# Changing a minibinder against a Pseudoalteromonas peptidase-domain protein

The target is a peptidase S24/S26A/S26B/S26C domain-containing protein from Pseudoalteromonas.

Target sequence: MALIISNFNKLNNYADLPSGVSGLIEKNKDATFYGIASGRSMEGVGIFDGDLLLIDRSARVRQGDVIVVVYNGQFVCKIADLKNNQLVSASDDYPPVKIKESDEYNLEGVVTSSVRMHRGSVKGTL

Starting binder: DEEEKEKAKRLRKIAMKIIYFLKMLNVDDDIVEELEELLEEVGDDEEELRELMEYIIEIAKENGIPFVIVKLQ

Structure prediction before any mutation:
Amino acid sequence: MALIISNFNKLNNYADLPSGVSGLIEKNKDATFYGIASGRSMEGVGIFDGDLLLIDRSARVRQGDVIVVVYNGQFVCKIADLKNNQLVSASDDYPPVKIKESDEYNLEGVVTSSVRMHRGSVKGTL
Amino acid sequence: DEEEKEKAKRLRKIAMKIIYFLKMLNVDDDIVEELEELLEEVGDDEEELRELMEYIIEIAKENGIPFVIVKLQ
């Protein structure tokens, strides 16, 4: 299969894009903080170790949202399964966690997007 | 011991990622360079790396970019 590379020499093609990626993905700047993902439990939703997470503290949690909560003093990432009152991971290796009245889960925000850098510094790529 | 060495390697990788994202988010080059130098000067000691990590996160917060470490578990 041949790779088809379109010609991008026309200058005005980029004039219609947002002013930058941050304008595309970071809508609530005052309510947004960032996370560095550490671990493997969310690979099923495309979040991998070392990814940047954009976390919106002002967003209401909806069924199926990727969220960040504080549990046992640590920020953890889960999928909100509000219909079953549980938090799930995106990996078969990590079972669902039921939300009990005795549990200390504090919602910190909704992960609205993630950023994965495929090219690091020249030394850090290989 | 080996467990402490592995934790130190993990902390160093996370610190490098945070500094890299600060650079990409246009934090002042002088600040980024200072953090890079501090990371190169610190050894593979878990406690020193934890202290540096906390400093990097505080500097990021002061520059309008609050970070946390999010465990995928």

All structures and binding outcomes here are computed predictions, not measurements.

## Mutant 1

In the binder's first helix, Ile18 rests on target Ile36 and Tyr20 on target Met117. In its strand, Phe67 contacts target Tyr34, Ile36 and Leu52, while Lys71 pairs with the target's backbone. Is the effect of p.Ile18Val/p.Tyr20Asp/p.Phe67Asn/p.Lys71Arg on affinity positive, negative or null?

Prediction: Strongly negative. The starting binder remains the working design.

No reliable binding pose emerges. Replacing two aromatic rings with small polar groups probably sacrifices hydrophobic contact, though no single change can be blamed.

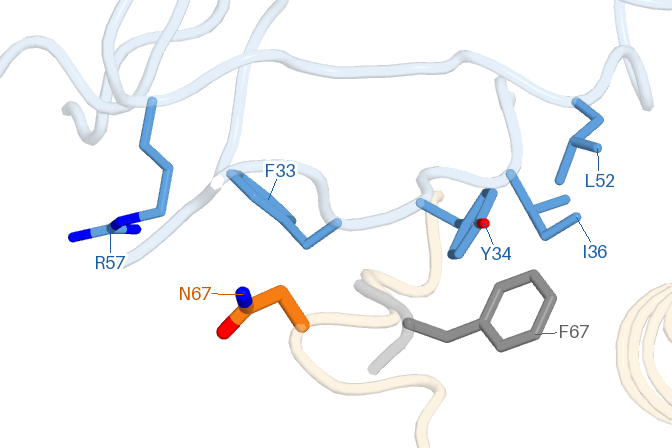
p.Phe67Asn, overlaid on the earlier pose near target Tyr34, Ile36 and Leu52, with the old side chain gray, the new one orange and target residues blue. Only one of the repeated predictions is pictured each time, with dashes for its possible hydrogen bonds; the text goes by what most predictions agree on, which may be fewer bonds.

## Mutant 2

Binder Arg10 grazes target Ser38, and Ile18 meets target Ile36. In the binder's strand, Val70 sits against target Leu53, Val68 and Phe75 to Cys77, and Leu72 against target residues including Met42 and Cys77. Does p.Arg10Glu/p.Ile18Val/p.Val70Ser/p.Leu72Val help or hurt?

Prediction: It hurts, and is dropped.

The complex cannot be modelled with confidence. A plausible contributor is serine at binder position 70, too small and polar for its hydrophobic surroundings.

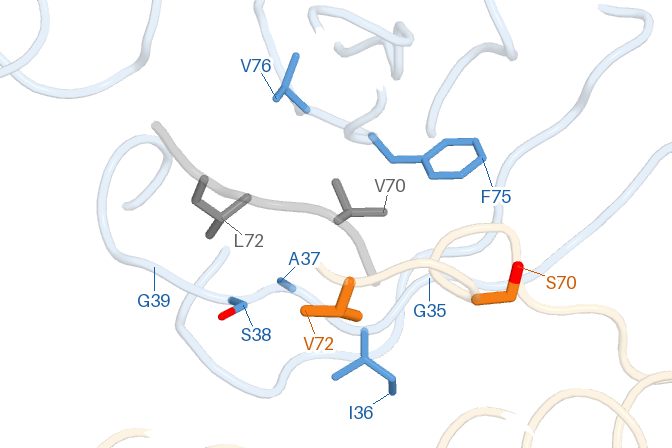
p.Val70Ser/p.Leu72Val, overlaid on the earlier pose near target Ile36, Ser38, Phe75 and Val76.

## Mutant 3

Phe21, in the binder's first helix, lies on target Ile36, Leu52 and Met117. Would p.Phe21Trp give a stronger or weaker binder?

Prediction: Stronger. This becomes the working design.

Tryptophan keeps those contacts, reaches target Asp51 and Val115, and hydrogen-bonds to the backbone of target Gly50. The larger ring probably covers the hydrophobic patch more fully, while its NH supplies a donor that phenylalanine lacks.

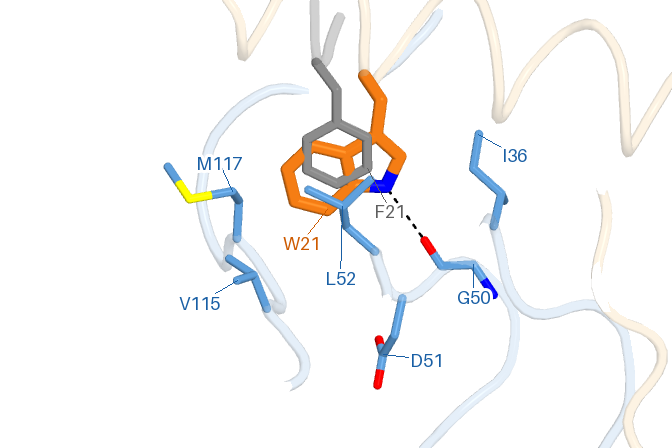
p.Phe21Trp with target Ile36, Gly50, Leu52, Val115 and Met117.

## Mutant 4

On the binder's helices, Lys13 forms a salt bridge with target Asp49, and Glu40 touches target Lys123. On its strand, Phe67 covers target Tyr34 and Ile36, and Val70 fills its hydrophobic site. Is p.Lys13Met/p.Glu40Val/p.Phe67Arg/p.Val70Gln likely to hurt the interaction?

Prediction: Yes, severely. The working design stays.

The mutant has no trustworthy pose. Charged or polar groups probably suit binder positions 67 and 70 poorly, and methionine cannot form the salt bridge, but these effects cannot be separated.

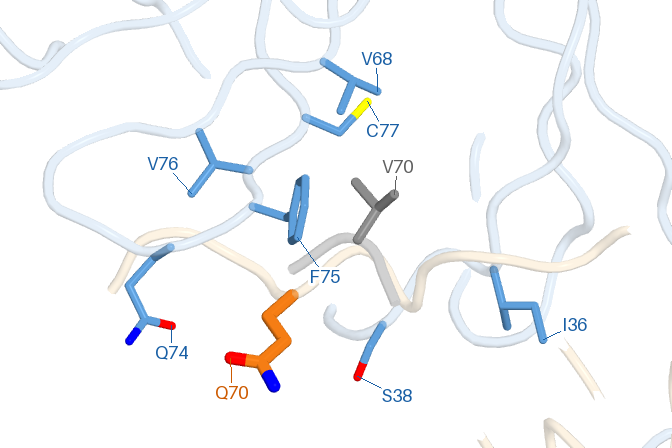
p.Val70Gln among target Ile36, Val68, Phe75, Val76 and Cys77.

## Mutant 5

Binder Lys13 and Lys17 both form salt bridges with target Asp49. Binder Glu40 touches target Lys123, and Ile65, in the loop before the strand, leans on target Tyr34. What does p.Lys13Pro/p.Lys17Arg/p.Glu40Leu/p.Ile65Glu do to the strength of the complex?

Prediction: It weakens it greatly, and is discarded.

Binder Arg17 keeps its salt bridge, but Pro13 and Leu40 make no lasting contact, and Glu65 only brushes target Tyr34. Proline may also distort the helix, since it lacks a backbone NH.

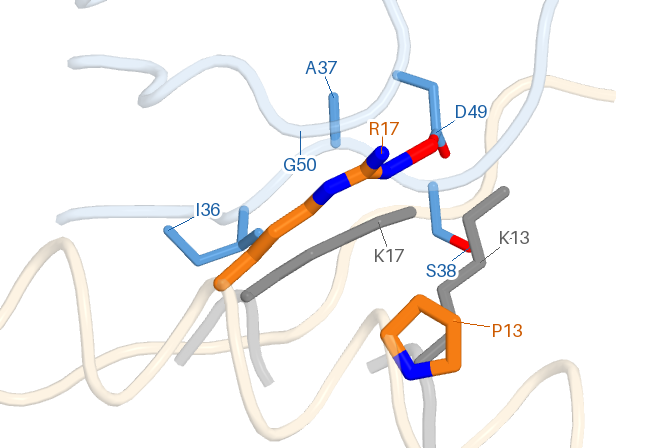
p.Lys13Pro/p.Lys17Arg near target Asp49 and Gly50.

## Mutant 6

Ile69, in the binder's strand, only grazes target Ile36, Ser38 and Phe75. How would you characterize the binding outcome of p.Ile69Val?

Prediction: Essentially unchanged binding. The working design keeps isoleucine.

Valine makes the same faint contacts. Both residues are branched at the beta carbon and suit a strand, which may be why the swap matters little in this design.

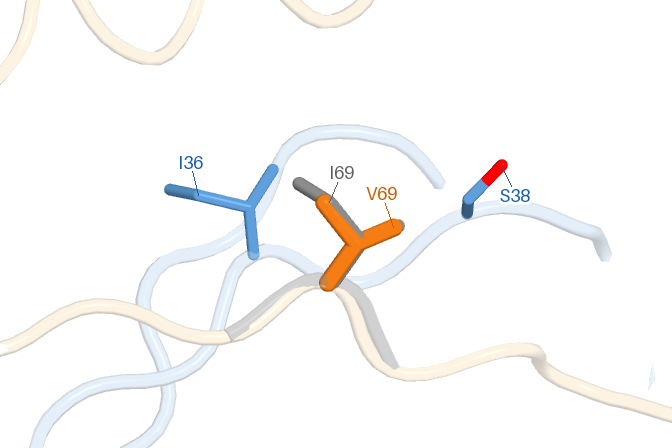
p.Ile69Val beside target Ile36 and Ser38.

## Mutant 7

Ile14, in the binder's first helix, makes glancing contact with target Ser38. Is the effect of p.Ile14Gln on affinity positive, negative or null?

Prediction: Positive. The change joins the working design.

Glutamine hydrogen-bonds to target Ser38. An amide probably suits this polar neighbor better than a hydrocarbon does, even though binder Lys17 loses contact with target Gly50, and binder Tyr20 with target Val122.

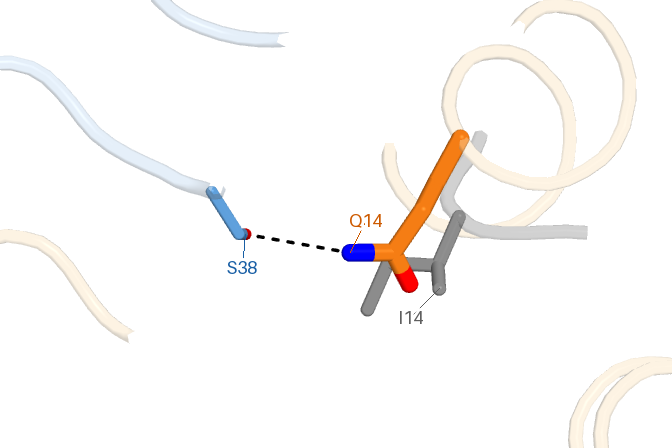
p.Ile14Gln beside target Ser38.

## Mutant 8

Val68, in the binder's strand, nestles against target Phe33 and Phe75 and forms backbone hydrogen bonds with target Tyr34 and Ile36. Does p.Val68Tyr help or hurt?

Prediction: It hurts badly, so valine stays.

Tyrosine keeps the same partners, so the contacts do not explain the loss. Its large ring may fit poorly beside the two phenylalanines.

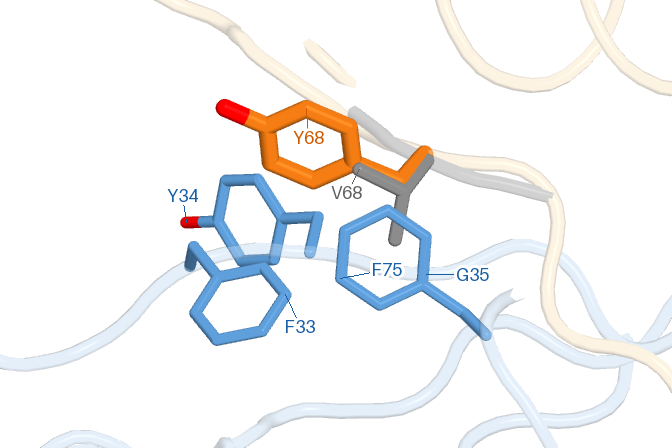
p.Val68Tyr with target Phe33, Tyr34 and Phe75.

## Mutant 9

In the working design, which now carries Gln14, Ile69 still lightly touches target Ile36, Ser38 and Phe75. Would p.Ile69Val give a stronger or weaker binder?

Prediction: Weaker. The change is dropped.

The contacts are unchanged and offer no explanation. Comparison with mutant 6 shows that one change can fare differently in closely related designs.

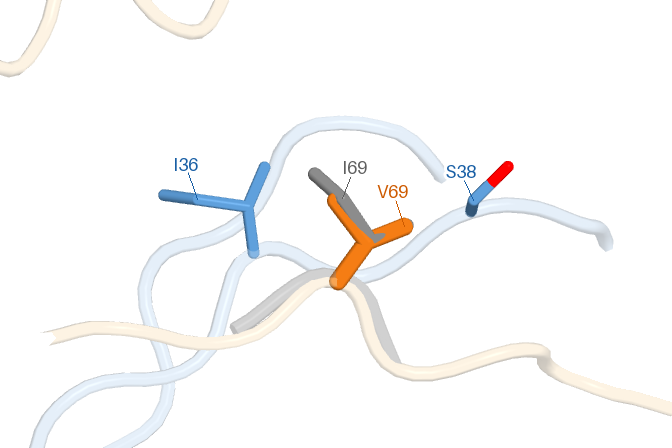
p.Ile69Val next to target Ile36 and Ser38.

## Mutant 10

Binder Ile65 leans on target Tyr34. Binder Lys71 touches target Gln74 and pairs with the backbone of target Phe75 and Cys77. The binder's last residue, Gln73, contacts target Val76 and hydrogen-bonds through its backbone to target Ser41, Lys78 and Ser89. Is p.Ile65Val/p.Lys71His/p.Gln73Asn likely to hurt the interaction?

Prediction: No, it should help. All three changes enter the working design.

Binder Val65 and His71 keep the old contacts, and Leu25 now reaches target Tyr34. Binder Asn73 retains the bonds to target Ser41 and Lys78 but loses its other two partners. These shifts do not clearly explain the gain, and no one change can take the credit.

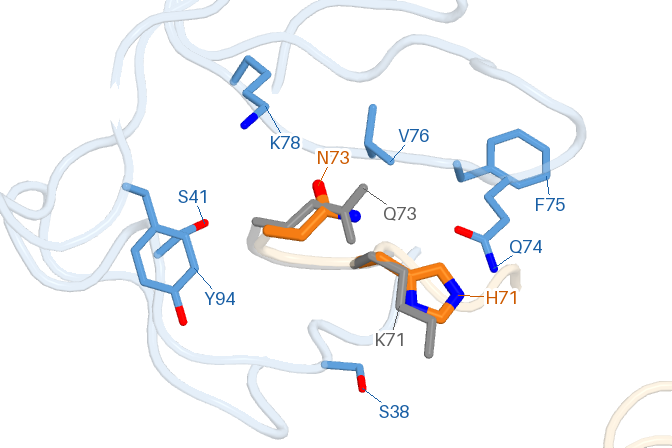
p.Lys71His/p.Gln73Asn with target Ser41, Gln74, Phe75, Val76 and Lys78.

## Mutant 11

In the binder's first helix, Met16 rests on target Val122, while Lys23 has no regular partner. Binder Ile69 remains lightly engaged. What does p.Met16Lys/p.Lys23Arg/p.Ile69Val do to the strength of the complex?

Prediction: It weakens it. The working design is unchanged.

Binder Lys16 leaves target Val122, Arg23 finds no partner, and Val69 touches the target as faintly as isoleucine does. Binder Lys17 also loses its salt bridge to target Asp49. These losses may contribute, but p.Ile69Val alone is already unfavorable in mutant 9.

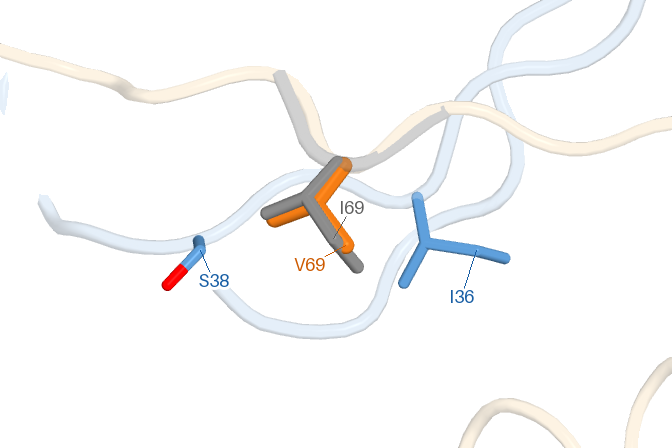
p.Ile69Val near target Ile36 and Ser38.

## Mutant 12

Binder Gln14 hydrogen-bonds to target Ser38, and Leu25 touches target Tyr34. Binder Val68 meets target Phe33 and Phe75, while Leu72 lies along the target loop around Ser41. How would you characterize the binding outcome of p.Gln14Gly/p.Leu25Asn/p.Val68Thr/p.Leu72Gln?

Prediction: Severely impaired binding. Nothing is carried forward.

No dependable pose is found. Glycine removes a hydrogen-bonding side chain and tends to loosen helices, and three hydrophobic residues turn polar. Any of these could contribute.

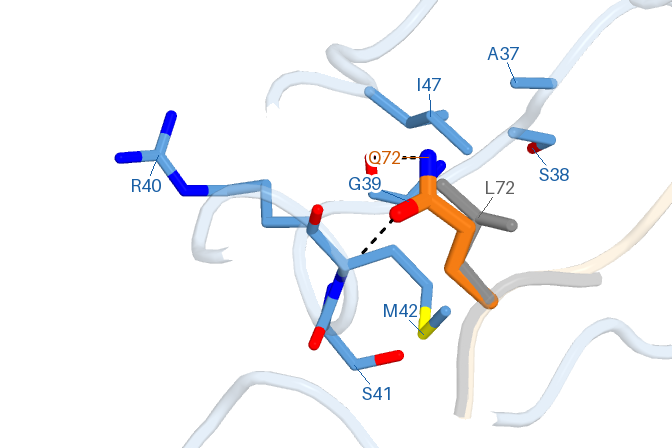
p.Leu72Gln near target Ser38, Gly39, Ser41 and Met42.

## Mutant 13

Pro66, just before the binder's strand, makes only slight contact with target Tyr34. Is the effect of p.Pro66Leu on affinity positive, negative or null?

Prediction: Strongly negative. Proline stays.

Leucine gains contact with target Phe33 and a backbone hydrogen bond to target Tyr34. Elsewhere, binder Ile18 leaves target Ile36, and the salt bridge to target Asp49 passes from binder Lys17 to Lys13. The contacts hardly account for so large a loss, but proline's rigidity may help position the strand.

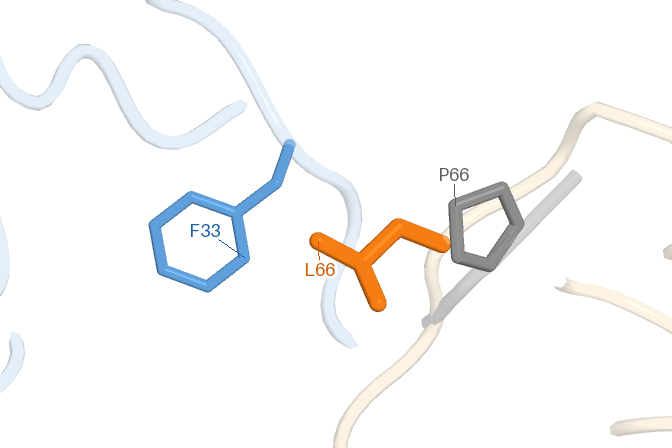
p.Pro66Leu beside target Phe33.

## Mutant 14

Leu72, at the end of the binder's strand, contacts target Ala37 to Gly39, Ser41, Met42 and Cys77. Its backbone hydrogen-bonds to target Ser38 and Ser41. Does p.Leu72Tyr help or hurt?

Prediction: It hurts greatly, and is discarded.

Tyrosine touches only target Gly39, Ser41 and Tyr94. Both backbone bonds disappear, as does the one from binder Asn73 to target Ser41. The ring probably cannot fit and pushes the end of the strand out of place.

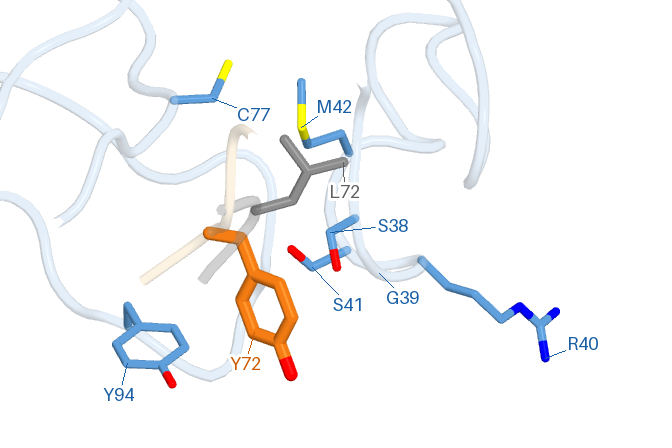
p.Leu72Tyr with target Ser38, Ser41, Met42, Cys77 and Tyr94.

## Mutant 15

Binder Tyr20 contacts target Met117, Gly120 and Ser121 and hydrogen-bonds to the backbone of target Arg119. Binder Pro66 grazes target Tyr34, Phe67 covers target Tyr34 and Ile36, and Leu72 holds the loop around target Ser41. Would p.Tyr20Arg/p.Pro66Met/p.Phe67Leu/p.Leu72Tyr give a stronger or weaker binder?

Prediction: Much weaker. The working design stays.

Binder Arg20 and Leu67 preserve most of the old contacts, and Met66 engages target Phe33 and Tyr34. Binder Tyr72 loses its backbone bonds and touches only target Tyr94. That change is very unfavorable alone and could suffice here, though losing Pro66 may add to it.

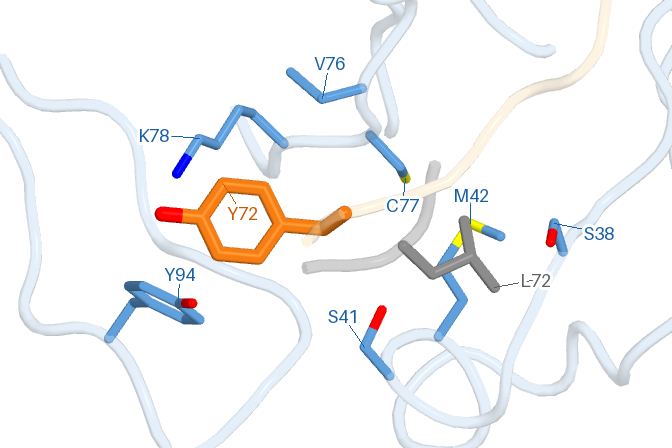
p.Leu72Tyr near target Ser41, Met42, Cys77 and Tyr94.

## Mutant 16

Binder Asp1, at the chain's start, and Arg10, in the first helix, have no lasting target contacts. Binder Ile18 rests on target Ile36, and Leu72 hydrogen-bonds through its backbone to target Ser38 and Ser41. Is p.Asp1Ser/p.Arg10Tyr/p.Ile18Met/p.Leu72Ala likely to hurt the interaction?

Prediction: No, it should help. All four changes enter the working design.

Binder Ser1 stays free, Met18 keeps target Ile36, and Tyr10 hydrogen-bonds to target Ser38 and Asp49. Binder Gln14 switches from target Ser38 to the backbone of target Ala37. Binder Ala72 gives up most of leucine's packing but now bonds to the backbones of target Ser38, Arg40 and Ser41, perhaps because a small side chain lets the strand approach closely. The gain belongs to the combination, since none of these changes is tested alone.

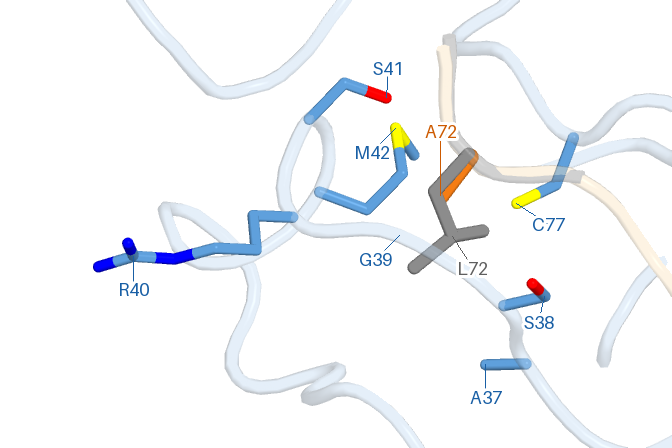
p.Leu72Ala with target Ser38, Gly39, Arg40 and Ser41.

## Mutant 17

Lys23, in the binder's first helix, has no persistent target contact. What does p.Lys23Arg do to the strength of the complex?

Prediction: Nothing notable. The working design keeps lysine.

Arginine finds no partner either. Exchanging one positive side chain for another probably matters little at an unengaged position.

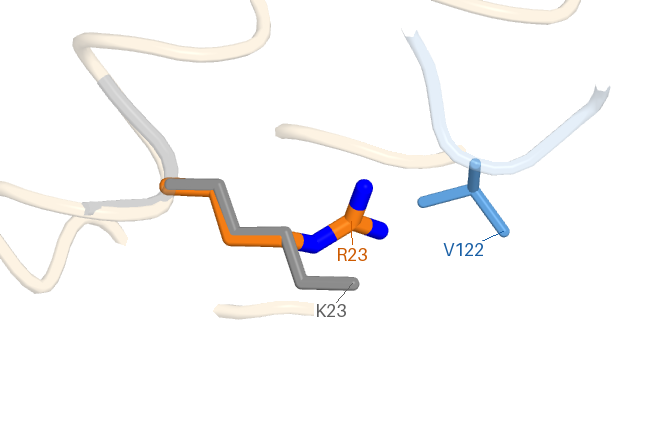
p.Lys23Arg with target Val122.

## The resulting design

Mutant 16 is the best design overall, carrying the changes from mutants 3, 7, 10 and 16. Its interface is modelled confidently, and it is predicted to bind far better than the starting binder.

Final binder: SEEEKEKAKYLRKQAMKMIYWLKMLNVDDDIVEELEELLEEVGDDEEELRELMEYIIEIAKENGVPFVIVHAN

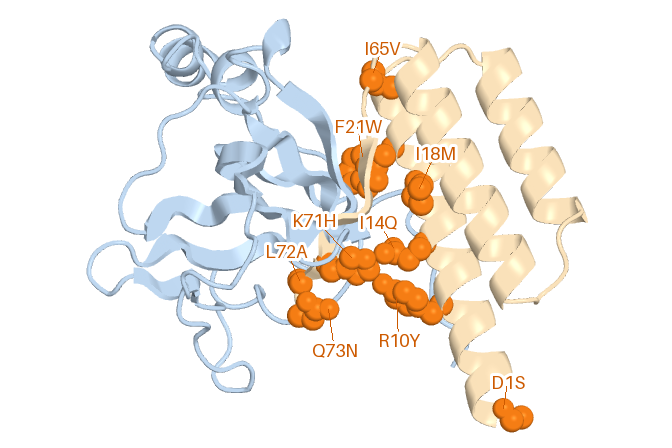
The whole final complex, with the target pale blue, the binder pale orange and side chains that differ from the start as orange spheres.

## What this target wants from a binder

The predictions favor a binder strand that pairs with the target's backbone along Tyr34 to Ser38 and Phe75 to Cys77. They favor compact hydrophobic residues at binder positions 68 and 70, a larger hydrophobic one at 67, isoleucine at 69 and proline at 66. At binder position 72, backbone bonds to the target's Ser38 to Ser41 stretch seem to matter more than side-chain packing, and the best design has alanine there.

On the binder's helix, the predictions favor tryptophan at 21, covering target Ile36, Leu52, Val115 and Met117, and glutamine at 14, near target Ala37 and Ser38. Binder Tyr10 for hydrogen bonding and Met16, Met18 and Tyr20 for packing complete the main helix contacts, though their individual value is untested.

The clearest predicted penalties come from tyrosine at binder position 68 or 72 and leucine in place of Pro66. Polar replacements at binder positions 67, 68 and 70, and proline within the helix, also look worth avoiding, although they appear only alongside other changes.